The target is a type II toxin-antitoxin system RelE/ParE family toxin from Nocardia, possibly just one domain of it.

Target sequence: MRDTTAAKLVQFVGRPLDELRDFPAEAKDEAGHHIYLAQLGDTPPGSKAMPDIGRGVREIRIAENDGWFRVLYIAELKGRVWVLHCFQKKSNQIPKTAKDMGIKRYKLAVDEAKEL

Starting nanobody, numbered sequentially along the chain: QVQLQESGGGLVQAGGSLRLTCALSERTSSIYFLGWFRQPPGKEREFVASLSWRRGITHYTDSVKGRFTISRDNAENTLYLQMNSLKTEDTAVYYCAASELWIVNTPEAYDYWGQGTQVTVSS

Computed backbone of the complex, before any changes:
């Protein structure tokens, strides 16, 4: 009936909600706000495209306190935002383990989306 | 902490209306979203509607758009769900919930829950 430009639903693939809740309070709050911007169809400020993980994958980038915090997500798949992995890193390069987790969960998200 | 209590459920004929009320025990600046979820018989809890605390921006699941309206009364710390043109498929236990995360529609992200109120829509 009405145009569906309203906020997208969000899906957590595997355990990224637990990973997000483990962020320090300030990082958790900022990461949540960036995810909300993505739900509105906006590109979170300072985020980076991550096509080697999957089509439409982006990395939310947060610097807080003693670390760099990251959220890997799919910006649009079946009308939803899909959160794949939340982690902390100590350098500019995404760790191999975090990249591998993102790829694994990207594939799971694509499979889950078929059921929608 | 924040306690939520739903009321206004009941038995209604298809095509009818109900207004659900959720009383919050206190105001808190840490809540970003208030929402309604429902659990139909034999199914998992599903998102119905949400409202952002500060901006009043609303979100609805597709099956209730145009029929349900979420609103709040700031002075009374009360959340409402006006349900019109009810269908038998709307039969469920309805839950009020509040989230301290910026996550709108995922039940796992909501921190506070009410006890639920039964809505039964008869044909």

All structures and binding effects described here are computed, and none has been measured.

## Ile57Gly and Thr106Ile

Is the Ile57Gly, Thr106Ile variant predicted to be a stronger binder? No, it comes out about level with the starting design, which remains the template, the best design so far. In CDR2, glycine gives up a marginal contact with the target's Tyr36. In CDR3, Ile106 trades threonine's hydrogen bond to the backbone of target Val10 for packing on that residue, and still rests on Phe12. The changes may be minor, or may cancel.

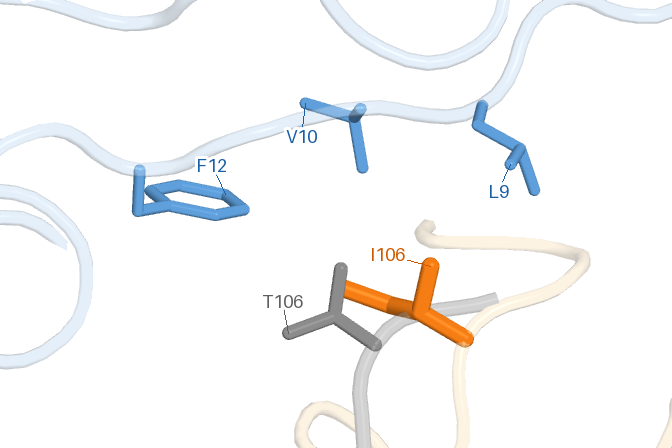
Thr106Ile beside target Leu9, Val10 and Phe12, with the old side chain gray, the new one orange and the target's residues blue. Throughout, dashed lines are the polar contacts of just the one model drawn; the text counts only contacts that most of the models share.

## Trp53Leu and Glu100Ser

What is the expected affinity change for Trp53Leu with Glu100Ser? A large increase, and this becomes the template. Position 53 in CDR2 makes no lasting contact before or after. In CDR3, Ser100 packs and hydrogen-bonds with the target's Lys28, which glutamate never steadily engaged. The binder's Arg55 also gains a hydrogen bond to target His33, and its Glu108 packs on Leu17. Smaller side chains may let the loops settle better, though neither mutation can be credited alone.

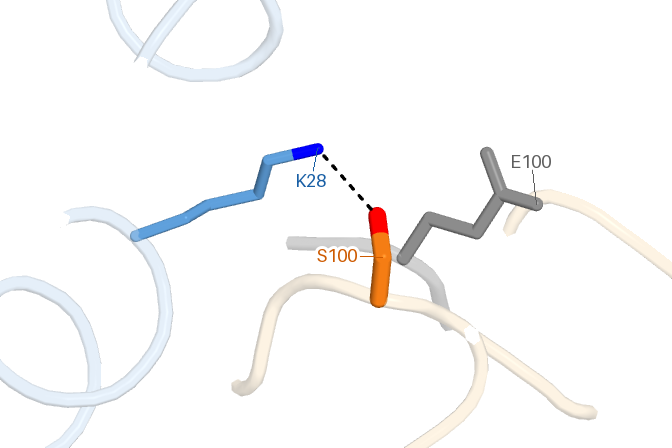
Glu100Ser and target Lys28, with the old binder laid onto the new pose.

## Arg54Asn

Is Arg54Asn predicted to be favourable or unfavourable for binding? Unfavourable. Arg54 in CDR2 lies against the target's Asp29, while the shorter, neutral asparagine finds no steady partner. Its neighbour Arg55 also loses its salt bridges to Asp29 and Glu30, despite new target contacts from CDR1. Positive charge probably helps hold CDR2 against this acidic stretch of helix.

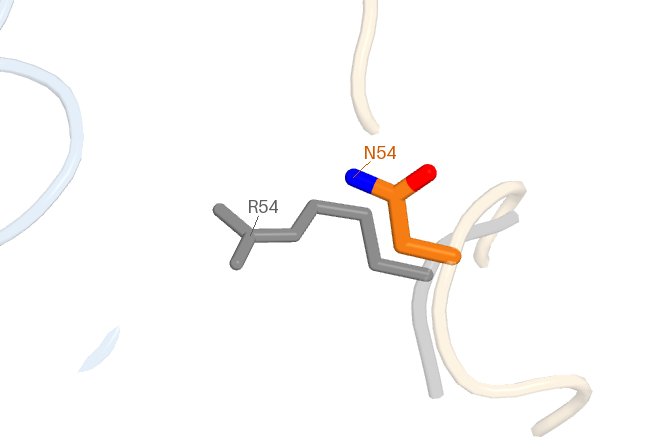
Arg54Asn, with the old binder laid onto the new pose and no target residue near enough to draw.

## Arg55Ser

Is Arg55Ser likely to strengthen binding? No, it is predicted to weaken it. Arg55 forms salt bridges with the target's Asp29 and Glu30, and both packs and hydrogen-bonds with its His33. Serine keeps none of this, presumably because it lacks the reach and the charge. New contacts from the binder's Tyr32, Phe33 and His59 do not make up the difference.

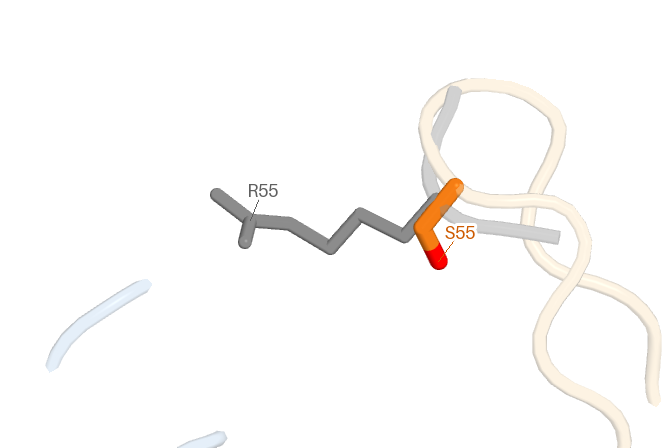
Arg55Ser, with the old binder laid onto the new pose and no target residue within drawing distance.

## Thr106Val

How should Thr106Val affect complex formation? It is predicted to disfavour it strongly. In this template Thr106 only grazes target Val10 and Phe12, and the similarly shaped valine packs on Val10. Elsewhere, the binder's Ile103 loses Val10, Glu108 loses Leu17, and Ser100 loses its hydrogen bond to Lys28. CDR3 may be sitting differently, but the local contacts do not explain so large a drop, especially as isoleucine was tolerated in an earlier pair.

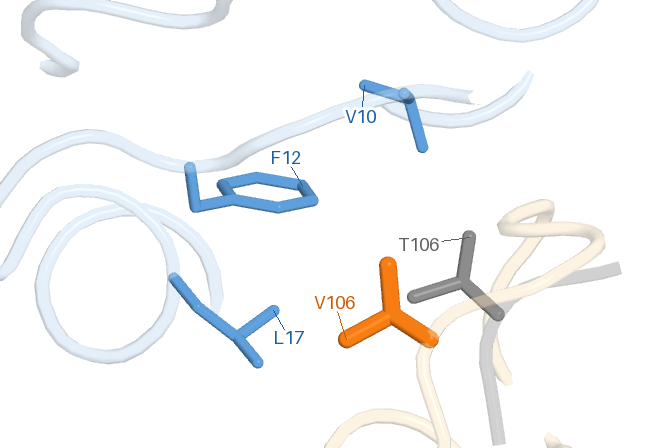
Thr106Val with target Val10, Phe12 and Leu17.

## Arg54Tyr and Trp102Ile

How does the Arg54Tyr, Trp102Ile variant compare with the template in predicted affinity? It falls far short. Tyr54 still lies against target Asp29, but without a complementary charge. In CDR3, Trp102 packs on the target's Tyr36, whereas isoleucine touches Gly32 instead. A branched side chain may cover this helix face less well than a broad ring, although either mutation could be responsible.

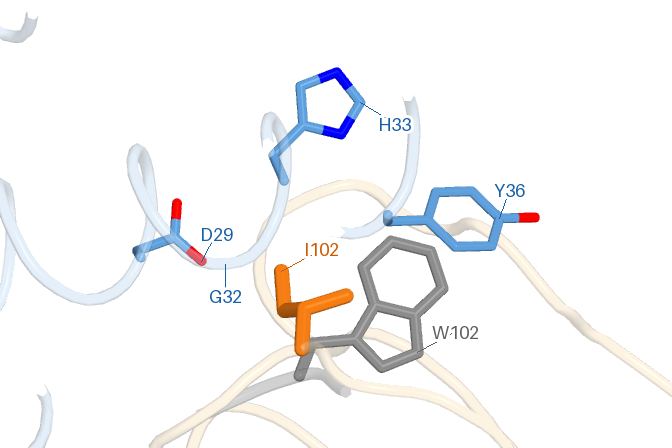
Trp102Ile with target Asp29, Gly32, His33 and Tyr36.

## Arg54Val and Asn105Thr

Do Arg54Val and Asn105Thr make a stronger binder in the model? No, a much weaker one. Val54 loses the contact with target Asp29. In CDR3, Thr105 keeps asparagine's packing on target Leu9 and its hydrogen bond to Gln39, but drops those to the backbone of Ala7 and Lys8. Asparagine's amide seems better placed to hold that loop, though the cost cannot be separated from that of losing Arg54.

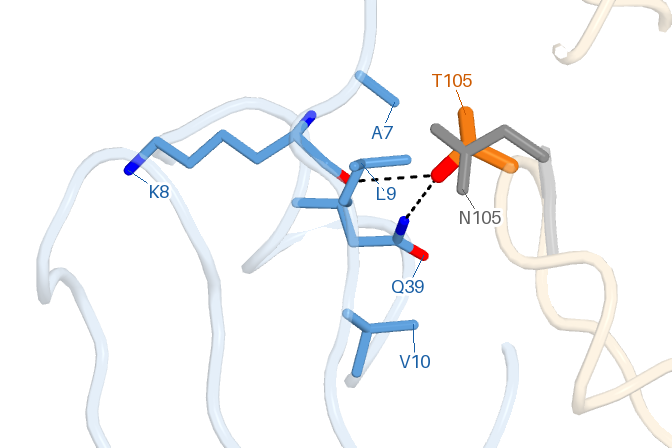
Asn105Thr with target Ala7, Lys8, Leu9, Val10 and Gln39.

## Arg54Tyr and Leu101Arg

What affinity change is expected from Arg54Tyr with Leu101Arg? A large decrease. The complex cannot be modelled reliably, so the new contacts are unknown. In the template, Arg54 meets target Asp29, and Leu101 in CDR3 nestles against Leu20 and Lys28. Arginine at 101 would bring positive charge to a greasy spot flanked by the target's Lys28 and Arg21. That is a plausible problem, but the change at 54 may contribute too.

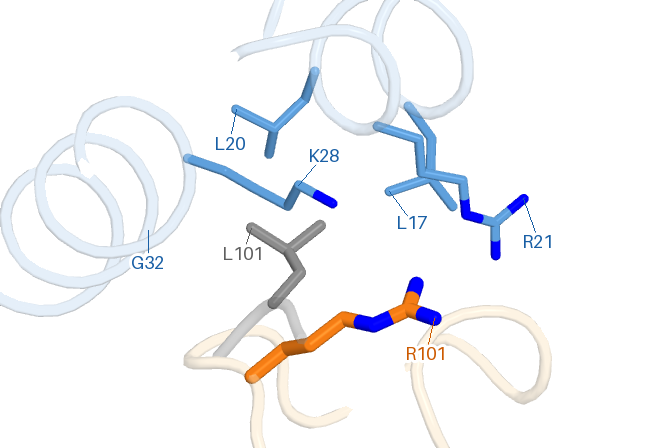
Leu101Arg with target Leu17, Leu20, Arg21, Lys28 and Gly32.

## Tyr32Ile

Does Tyr32Ile look favourable or unfavourable in the prediction? Unfavourable. Tyr32 in CDR1 rests on the target's Ala25, while isoleucine only brushes Asp29. The binder shifts on the target, and Arg55 loses its salt bridges to Asp29 and Glu30. In this template, the ring may help to position CDR2 over the acidic patch.

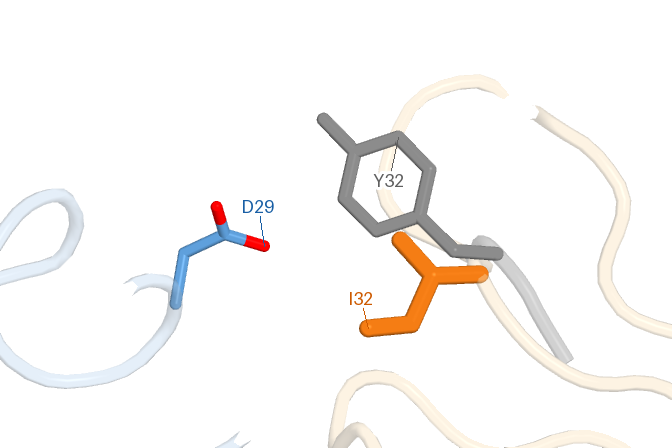
Tyr32Ile and target Asp29, with the old binder laid onto the new pose.

## Ser100Asp and Tyr110Asn

Are Ser100Asp and Tyr110Asn likely to strengthen binding? No, the prediction is weaker binding. Asp100 turns the hydrogen bond with target Lys28 into a salt bridge, and position 110 in CDR3 stays at the fringe of Arg21. However, the binder's Arg55 loses its hydrogen bond to His33, and Asn105 loses those to the Lys8 backbone and Gln39. A new charge pair need not pay off when other contacts loosen.

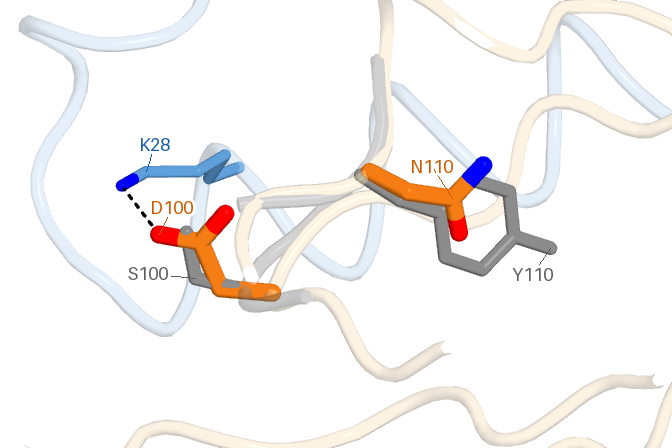
Ser100Asp and Tyr110Asn, shown with target Lys28.

## Arg55Asn and Glu108Pro

What do Arg55Asn and Glu108Pro do to complex formation? They are predicted to disfavour it. Asn55 gives up the contacts with target Asp29, Glu30 and His33 for a glancing one with Tyr36, and the binder shifts. Pro108 in CDR3 preserves the backbone hydrogen bond to target Arg21 but no longer packs on Leu17. Given the result with Arg55Ser, losing the arginine could be enough to explain this.

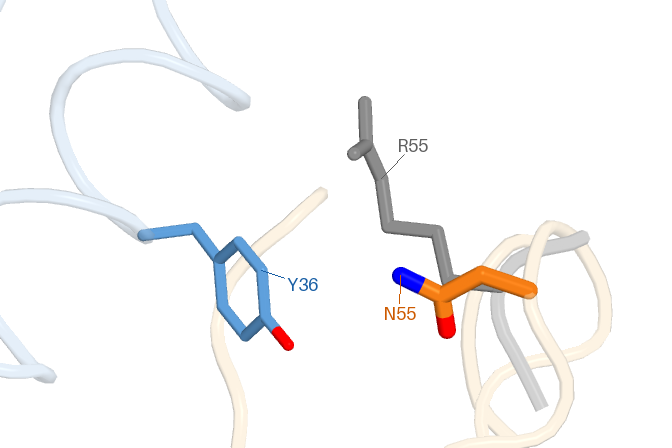
Arg55Asn and target Tyr36, with the old binder laid onto the new pose.

## Arg55His and Val104Leu

How does the computed affinity of the Arg55His, Val104Leu variant compare with the template's? It falls short. Histidine, shorter and mostly neutral, reproduces none of arginine's contacts and only skims target Tyr36. Leu104 in CDR3 keeps Tyr36 and reaches Gln39, but the binder shifts, pulling Leu101 off target Leu20 and Ile103 off Val10. Whatever the extra bulk at 104 offers, it does not rescue this variant.

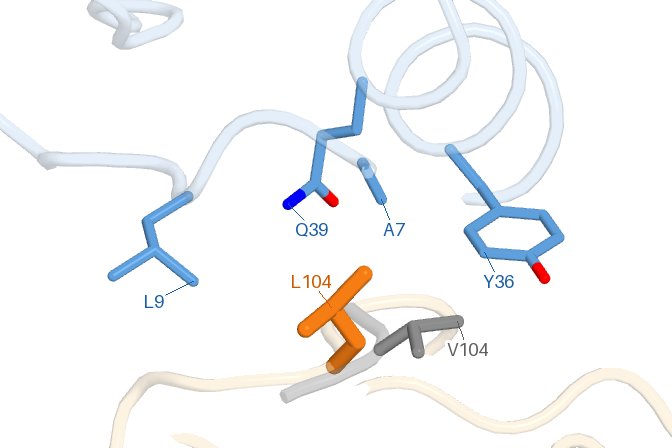
Val104Leu with target Ala7, Leu9, Tyr36 and Gln39.

## Phe33Tyr

Is the Phe33Tyr variant modelled as a stronger binder? Yes, stronger, and it becomes the template. Phe33 in CDR1 hardly meets the target's Asp29, whereas tyrosine hydrogen-bonds to it. The added hydroxyl offers the carboxylate a donor while keeping the ring. That probably outweighs the loss of Arg55's hydrogen bond to target His33 and of Asn105's packing on Leu9.

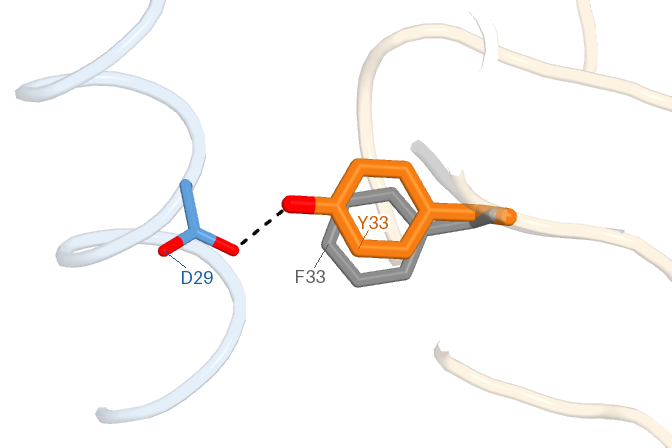
Phe33Tyr with target Asp29.

## Tyr32Ile and Trp102Phe

What is the expected affinity change for Tyr32Ile with Trp102Phe? None to speak of, so the template stays. Tyr32 has no steady contact in this template, while Ile32 packs on target Asp29. Phe102 spreads across the target's Gly32, His33 and Tyr36, where tryptophan met only Tyr36. Against that, the binder's Tyr33 and Arg54 lose their polar links to Asp29. The gains and losses appear to balance.

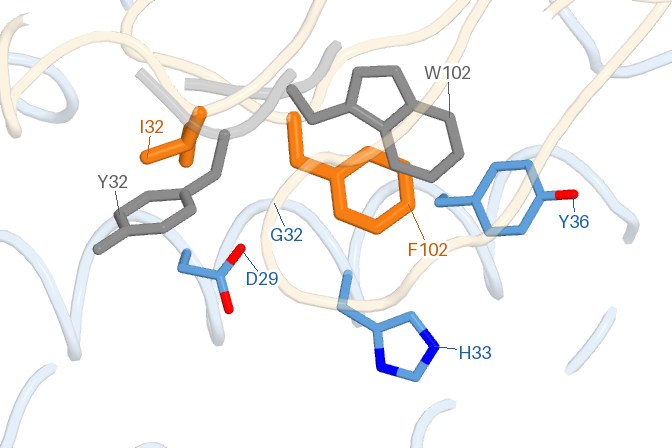
Trp102Phe and Tyr32Ile with target Asp29, Gly32, His33 and Tyr36.

## Tyr32Ile and Ile103Leu

Is Tyr32Ile with Ile103Leu predicted to be favourable or unfavourable? Favourable, and both mutations enter the template. Ile32 packs on target Lys28 and Asp29, where tyrosine had no steady contact. Leu103 in CDR3 lets go of target Val10 but keeps Phe12 and Ile35. The binder's Leu101 gains Leu17, Arg55 regains its hydrogen bond to His33, and framework Lys65 forms one to Thr5, although Tyr33, Arg54 and Ser100 lose polar contacts.

Leucine's different branching may seat CDR3 better, but it is never tried alone. Since Tyr32Ile by itself lowered predicted binding in an earlier template, its effect seems to depend on its surroundings.

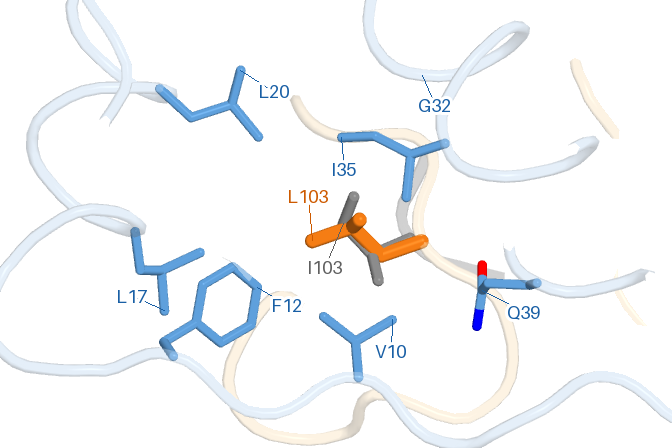
Ile103Leu with target residues including Val10, Phe12, Leu17 and Ile35.

## Arg55Leu and Trp102Tyr

Is Arg55Leu with Trp102Tyr likely to strengthen binding? No, it is predicted to weaken it sharply. Leu55 still packs on target His33, but cannot form arginine's hydrogen bond or salt bridges. Tyr102 covers the same target residues as tryptophan: Gly32, His33 and Tyr36. The binder's Arg54 picks up a salt bridge to Asp29, yet Leu101 loses Leu17 and Arg21. The missing Arg55 is the likelier cause, though the tyrosine may share the blame.

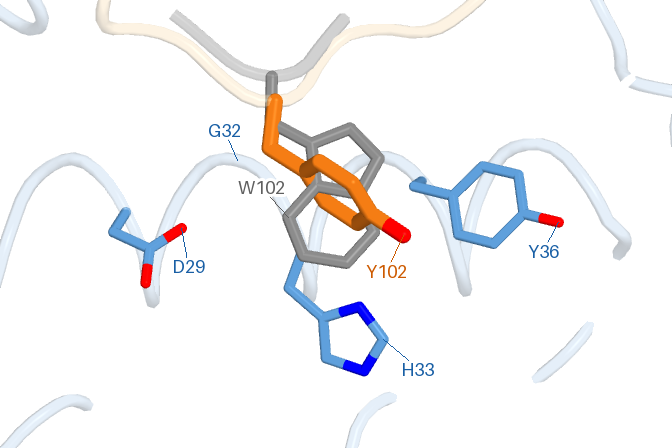
Trp102Tyr with target Asp29, Gly32, His33 and Tyr36.

## Tyr33Phe and Thr106Val

How do Tyr33Phe and Thr106Val affect complex formation? They are predicted to disfavour it. Position 33 makes no steady contact with either side chain here, and Val106 adds target Val10 to threonine's packing on Phe12. Elsewhere, the binder's Ile32 loses Lys28 and Val104 loses Ala7. The local contacts offer little explanation, but the result agrees with the earlier single mutations, which favoured tyrosine at 33 and threonine at 106.

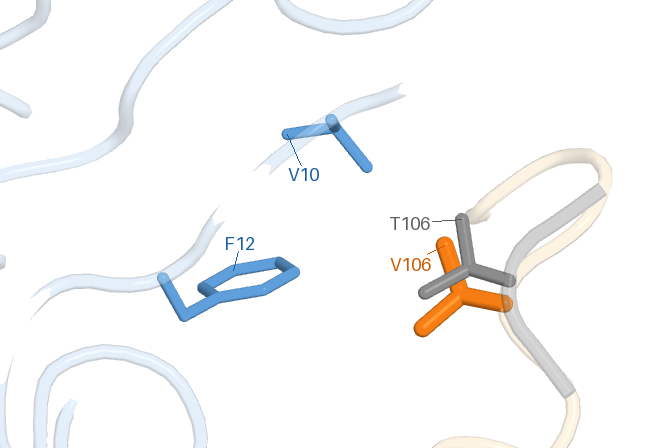
Thr106Val with target Val10 and Phe12.

## What this target wants

The best design carries Tyr32Ile, Phe33Tyr, Trp53Leu, Glu100Ser and Ile103Leu. It is predicted to bind far better than the starting nanobody, with a confidently modelled interface.

Final sequence: QVQLQESGGGLVQAGGSLRLTCALSERTSSIIYLGWFRQPPGKEREFVASLSLRRGITHYTDSVKGRFTISRDNAENTLYLQMNSLKTEDTAVYYCAASSLWLVNTPEAYDYWGQGTQVTVSS

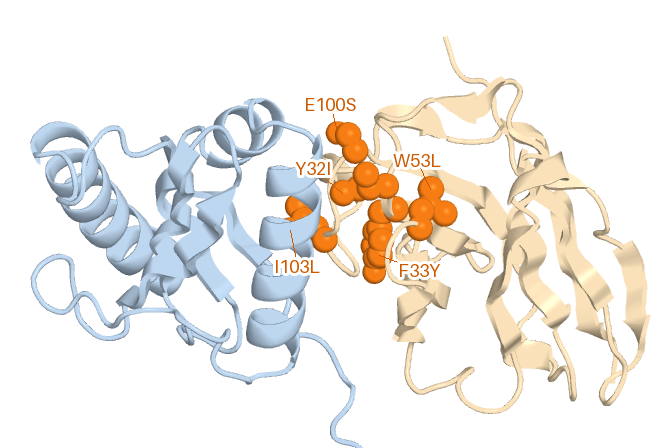
The whole final complex, with the target pale blue, the binder pale orange and the side chains that differ from the start as orange spheres.

The predictions favour positive charge in CDR2, facing the target's Asp29 and Glu30. Arg55 makes the salt bridges and also holds target His33, with Arg54 beside it on Asp29. Every variant that replaces either arginine is predicted to bind less well.

In CDR3 they favour a hydrophobic run: Leu101 against target Leu17, Leu20, Arg21 and Lys28, an aromatic ring at 102 over Gly32, His33 and Tyr36, Leu103 on Phe12 and Ile35, and Val104 on Ala7 and Tyr36. Asn105 and Thr106 are worth keeping beside the target's Leu9 and Phe12. The models also prefer tyrosine at binder position 33, even though its hydrogen bond does not persist. Ile32, Leu53, Ser100 and Leu103 are supported only in combination.

The predictions argue against removing either CDR2 arginine and against valine at 106. More tentatively, since these come from paired mutations, they discourage arginine at 101, isoleucine at 102, threonine at 105 and an acidic residue at 100.